# Reshaping a minibinder against an M67 family metallopeptidase

The surface this binder covers spans helices, a stretch of strand and a loop near the C-terminus of an M67 family metallopeptidase from an Acidimicrobiia bacterium. It mixes aromatic and aliphatic side chains with several arginines. Every structure and binding effect described here is predicted by computation, and none has been measured.

Target sequence: MSSGTSASPPGGRSGGVGLPAGLPDDVGAAIIQHTRYCAPDEACGLLGVDGDGSVVIAYCLPNVHSQRRRRFTVDPAGHYRAMRHAEAHGWSIGGSFHSHPGGPAIPSPTDIAGAFDPTWWYVIAGPLPRPEVRVYRIVAGVVTEVPTGVIAAARRPGAVMAGSTP

Starting minibinder, 90 residues: MKIEKSLEQMSDGSYELTLTVYVTDEDGNEKVIEIIFLFDLEEDGKIELAFPYFRFNSSSGPIPILTREELEKVKKAENETLEELNRLNR

A model of the two together, with the target as the first chain:
Amino acid sequence: MSSGTSASPPGGRSGGVGLPAGLPDDVGAAIIQHTRYCAPDEACGLLGVDGDGSVVIAYCLPNVHSQRRRRFTVDPAGHYRAMRHAEAHGWSIGGSFHSHPGGPAIPSPTDIAGAFDPTWWYVIAGPLPRPEVRVYRIVAGVVTEVPTGVIAAARRPGAVMAGSTP
Amino acid sequence: MKIEKSLEQMSDGSYELTLTVYVTDEDGNEKVIEIIFLFDLEEDGKIELAFPYFRFNSSSGPIPILTREELEKVKKAENETLEELNRLNR
């Protein structure tokens, strides 16, 4: 019988656990920037997790699939190097991400079929130009979305001002 | 957009390139983004990019999203640094 019911960290400090409250802002930004950089090709990469399973880094990696506008394969050399980097920091690879530049951030049948590790976080970004970043668990083909916060990004000044007078 | 470069060789022979990118947000505030690239020194002496993006940090507030054109400039700066490293390592 546990009596530590009131020992929760103050201020909603799930700080070591990024995913129930959303991805860390820098991880989300990296995924969005990589998505924009790779478009119209699908962006992809891996997610480093700490000992609590919280995402701590996005490894933005080359997509080496022959049909990379619609499919992705994470570069195997990049995968290995990401794994080595994670291990050097006491982390592990605990997820993957990819983008749908022209489509919704929802797993396709191909994405579901390729999700072999039920313990991984599966993150999808899309569509451009203002992508959602959505997080899923995929267990034996069953997709469950993990609630995330809205990732806010500063907009560029001086962009085309539709509907405004100079 | 301004980009500053800082290159450090690590004890294992790898290189860490930090690009400090200065952009202006929609409110006119200067934002600073650090983008980190890791280059590995291979056994044949060739230096290769291990990660295109390593970490993004922002000075304050929401992390600005670079345009595609701005990201192309970031990639160009990274590639030029990698090419220069391989020239000097000959």

Each round makes one or two changes to the binder and compares the result with the working design, the best so far.

## 1. What does P52M do on the fourth strand?

P52M is strongly favored by the calculation. The proline touches only the target's C60, whereas methionine also reaches H34 and Y37 and forms a backbone-to-backbone hydrogen bond with C60. Proline lacks an amide hydrogen, so replacing it plausibly frees the strand to pair with the target while adding a flexible, nonpolar side chain. Elsewhere, binder D12 takes over from E42 in a salt bridge to the target's R81. P52M enters the working design.

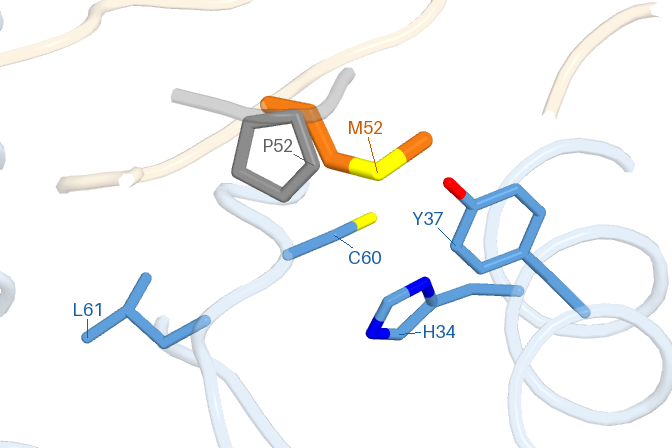
P52M, with the old side chain gray, the new one orange, and target residues H34, Y37, C60 and L61 blue. These views use one predicted model apiece and draw its polar contacts as dashes; some don't hold up in repeat predictions, and the text doesn't count them.

## 2. How does the binder respond to I33K+E78I?

The pair is far inferior by the score. Binder I33, on the third strand, only grazes the target's Q33, and E78, on the helix, hydrogen-bonds to the target's Y37. The variant cannot be placed reliably on the target, so its contacts are unknown. Lysine may unsettle the binder's sheet, and isoleucine cannot make the side-chain hydrogen bond, but neither change can be singled out. Both are dropped.

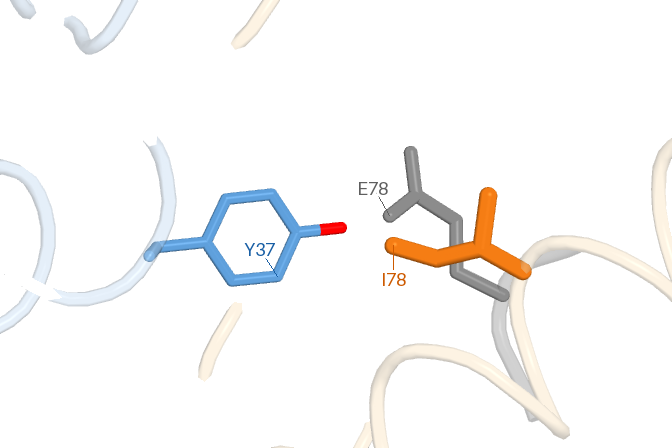
E78I beside target Y37, with the variant laid onto the earlier design's pose.

## 3. What happens with F51E?

The modelled interface deteriorates sharply. On the fourth strand, F51 nestles among the target's Y59, L61, R81, A82 and H85. Glutamate keeps L61 and R81 and hydrogen-bonds to the A82 backbone, but loses Y59 and H85. Although an acid might seem a natural partner for R81, this site appears to need a broad nonpolar ring. The binder's E26 also loses its salt bridge to target R155. Phenylalanine stays.

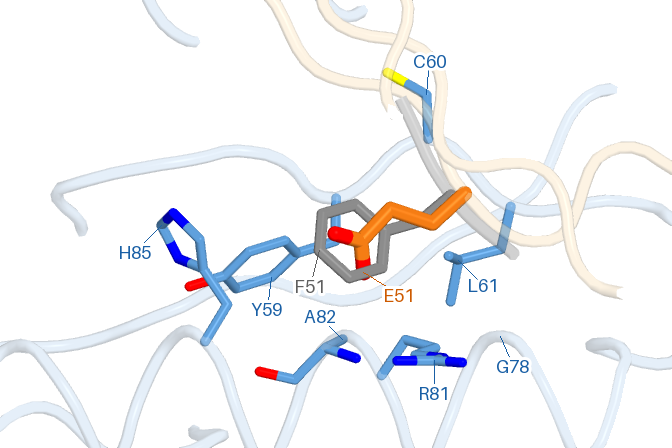
F51E among target Y59, L61, R81, A82 and H85.

## 4. Does L66F make a difference in the loop before the helix?

L66F is neither favored nor disfavored by the calculation. Leucine hydrogen-bonds through its backbone to the target's Q33. Phenylalanine keeps that bond, adds one to target R36 and rests against Q33. Backbone bonds need no particular side chain, which may explain why the added bulk matters little. The working design keeps leucine.

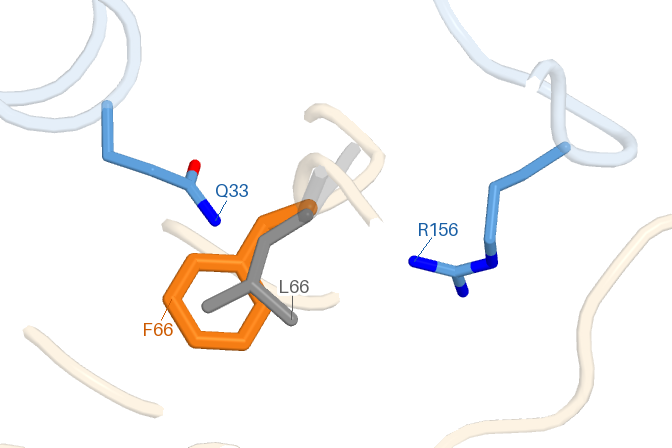
L66F near target Q33 and R156.

## 5. What comes of T24D+Y53L?

Affinity is expected to stay about the same. At position 24, on the second strand, both threonine and aspartate bond through the backbone to the target's R156, and the new charge forms no salt bridge. On the fourth strand, Y53 touches target I57 and H85, while leucine touches I57 and Y59, apparently an even trade. Neither change is kept.

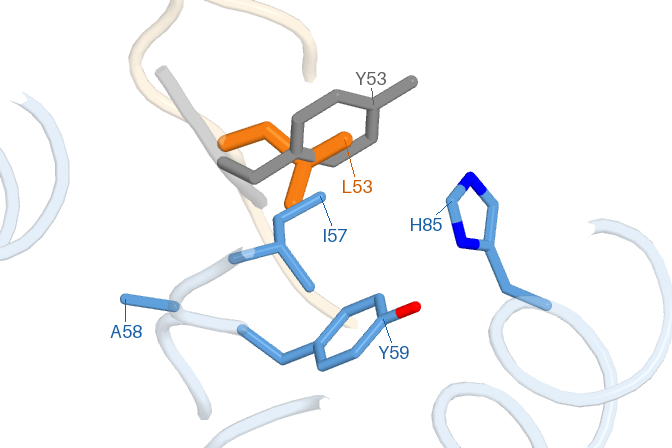
Y53L with target I57, Y59 and H85.

## 6. How does A50I fare on the fourth strand?

The modelled interface holds level. Alanine and isoleucine both lie against the target's R81, and the larger side chain finds no new partner. Binder D40 loses its close packing with that arginine, perhaps offsetting any benefit. Alanine remains.

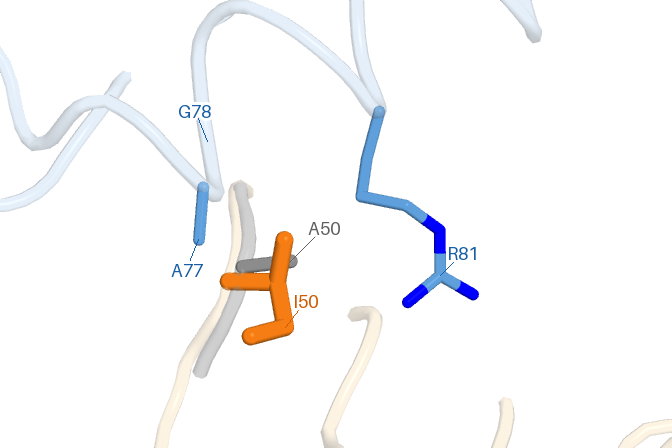
A50I beside target A77, G78 and R81.

## 7. What does L71H change on the helix?

L71H is about equal by the score. Leucine leans on the target's R36. Histidine contacts Q33, R36 and Y37 and hydrogen-bonds to both the side chain and backbone of Q33. Binder E26, however, loses its salt bridge to target R155. That loss, or the cost of taking a polar ring out of water, may cancel the gains. The change is not adopted.

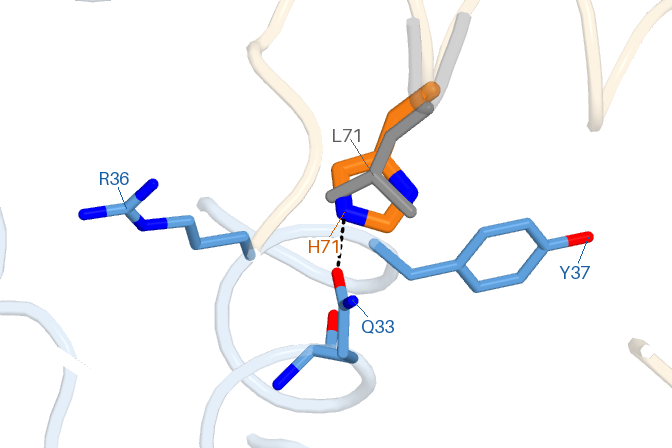
L71H facing target Q33, R36 and Y37.

## 8. What is the effect of I65D+E78Y?

The calculation shows no real preference. In the binder's loop, I65 contacts target A29, Q33 and M161 and bonds through its backbone to R156. Aspartate exchanges these for a hydrogen bond to Q33 and a salt bridge with R36, so polar partners may substitute for nonpolar ones here. On the helix, tyrosine at 78 only brushes the target's Y37, giving up glutamate's hydrogen bond. Losing that bond therefore seems unlikely to explain round 2 by itself. Both changes are set aside.

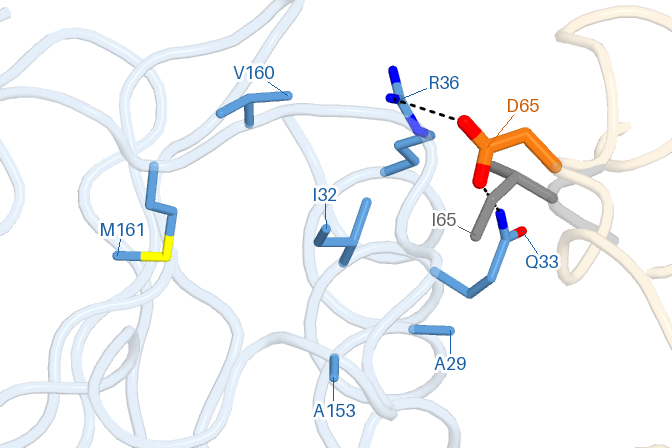
I65D amid target A29, Q33, R36 and M161.

## 9. Where does E26D+F56L leave the design?

Predicted affinity is essentially unchanged. Both positions lie in binder loops. The shorter acid at 26 keeps the salt bridge and backbone pairing with the target's R155, though it no longer reaches P157. F56 covers target D26, A29 and A30, while leucine touches only D26. New contacts elsewhere, such as binder F37 against target Y37, may compensate. The working design stays as it is.

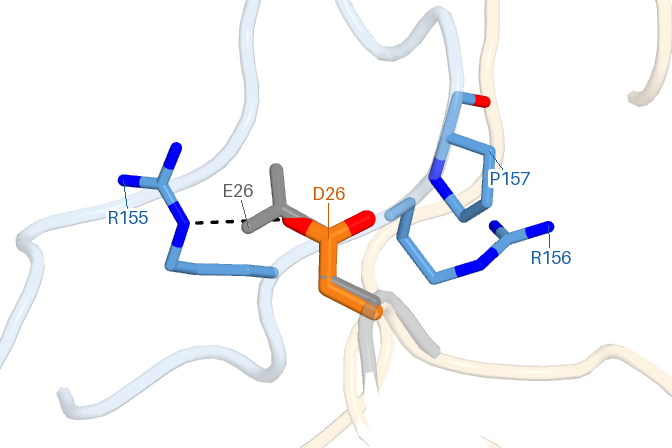
E26D alongside target R155, R156 and P157.

## 10. How does the charge reversal E78R play out?

The modelled interface neither improves nor deteriorates appreciably. Arginine hydrogen-bonds to the target's Y37, as glutamate does. A tyrosine hydroxyl can both donate and accept hydrogen bonds, which probably lets this helix position take either charge. Glutamate is retained.

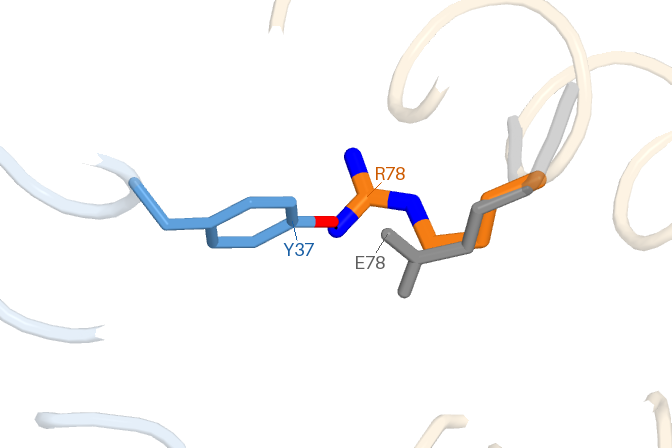
E78R next to target Y37.

## 11. What follows from F56Y+P64V?

Together these loop changes are expected to enhance affinity. Tyrosine at 56 keeps phenylalanine's contacts with target D26 and A29, loses A30 and gains a hydrogen bond to Q33, presumably through its hydroxyl. At 64, proline's backbone bond to Q33 gives way to valine resting against target R156. The neighboring binder I65 also gains contact with target I32 and A153. The credit cannot be divided between the two changes, and both join the working design.

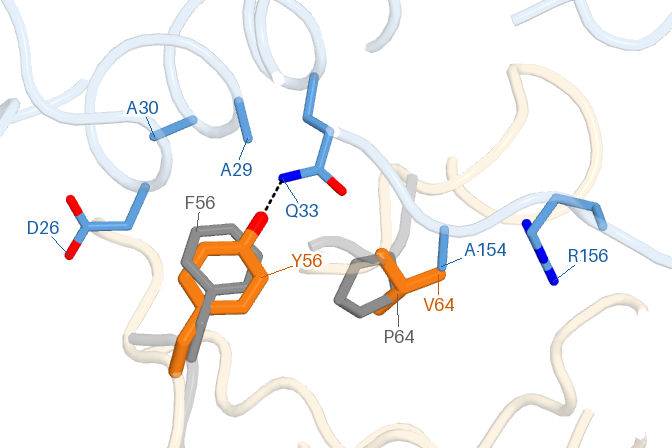
F56Y+P64V with target D26, A29, Q33 and R156.

## 12. What does L49S+F51D do to the fourth strand?

The calculation strongly disfavors this pair. L49 touches the target's P62, whereas serine makes no lasting contact. Of F51's partners, target Y59, L61, R81, A82 and H85, aspartate keeps only L61. The result echoes F51E and suggests again that an acid cannot replace this ring, although L49S may share the blame. Both changes are discarded.

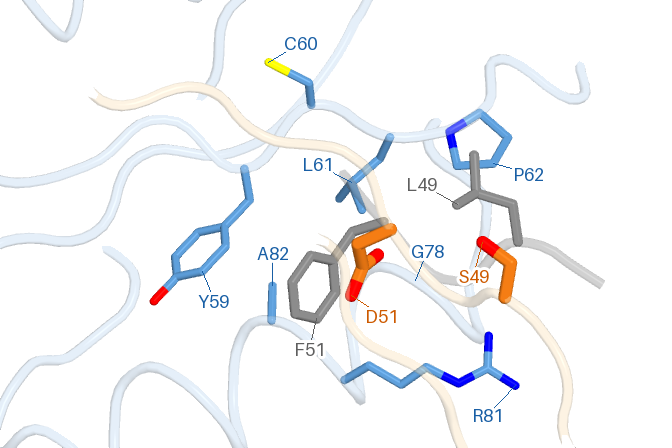
L49S+F51D near target Y59, L61, P62, R81 and A82.

## 13. Does D40E+S58N shift the interface?

The variant is level with the working design by the score. At position 40, on the third strand, either acid lies against the target's R81 and forms a salt bridge, so the extra length seems to add nothing. Neither serine nor asparagine at loop position 58 holds a contact with the target. The pair is not carried forward.

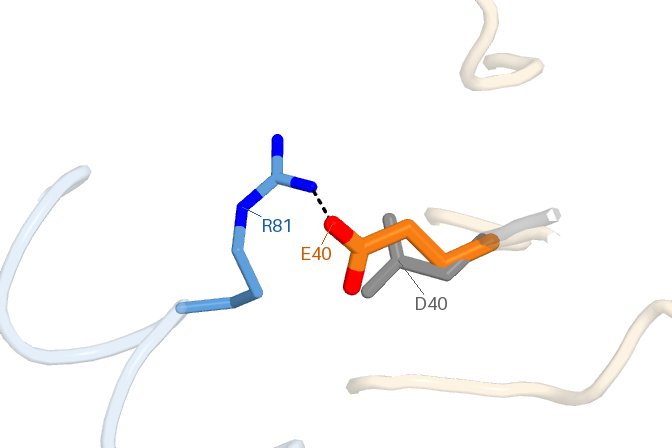
D40E beside target R81.

## 14. How does I63M+V74A compare?

No appreciable change in affinity is expected. At loop position 63, methionine touches target D25, D26 and A29 just as isoleucine does, and adds a backbone pairing with A152 to the one with A154. On the helix, valine and alanine at 74 both merely skim target Y37. Binder M52 and F54 trade packing against target C60 for H34, and the gains and losses appear to balance. Neither change is taken up.

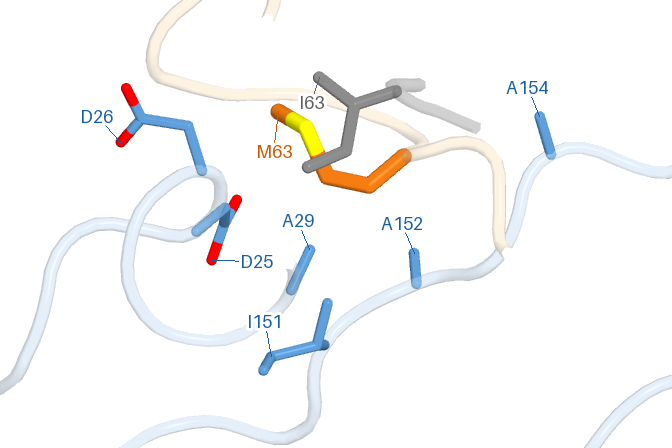
I63M among target D25, D26, A29, A152 and A154.

## 15. What does A50S bring to the fourth strand?

The calculation treats A50S as neutral. Serine sits against the target's R81 as alanine does, and its hydroxyl gains no hydrogen bond to the target. Together with A50I, this suggests a position that tolerates modest differences in size and polarity. Alanine stays.

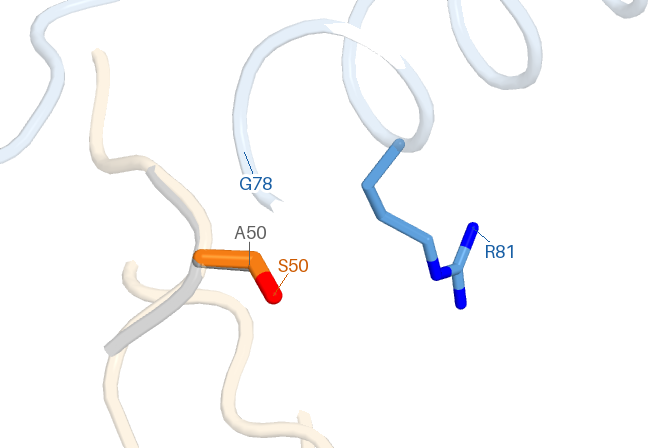
A50S near target G78 and R81.

## What does this target want from a binder?

The best design is the one from round 11, carrying P52M+F56Y+P64V. It is far superior to the start by the score, and its interface is predicted with confidence.

Final sequence: MKIEKSLEQMSDGSYELTLTVYVTDEDGNEKVIEIIFLFDLEEDGKIELAFMYFRYNSSSGPIVILTREELEKVKKAENETLEELNRLNR

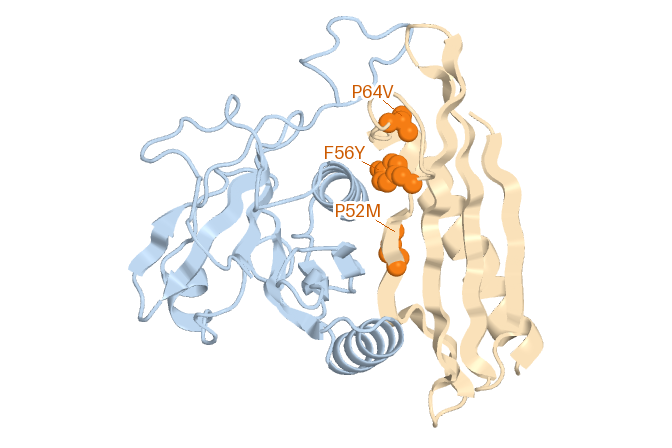
The final complex, with the target pale blue, the binder pale orange and the side chains that differ from the start as orange spheres.

The predictions favor an interface built on the binder's fourth strand. Position 51 suits a large nonpolar ring, set among target Y59, L61, R81, A82 and H85. Position 52 suits methionine, whose backbone pairs with target C60 while its side chain reaches Y37. In the loops, tyrosine at 56 and valine at 64 are favored as a pair, engaging target Q33 and R156.

Around this core, the modelled complex places binder acids against the target's arginines: D12 and D40 at R81, E26 at R155, and E70 at R156. Nonpolar I63 and I65 cover the target helix around A29, and L71 lies against Q33, R36 and Y37. Binder positions 50, 66, 71 and 78 each accept a different side chain with no predicted gain, even when it adds contacts.

The predictions argue against an acid at 51, proline at 52 and the combination I33K+E78I.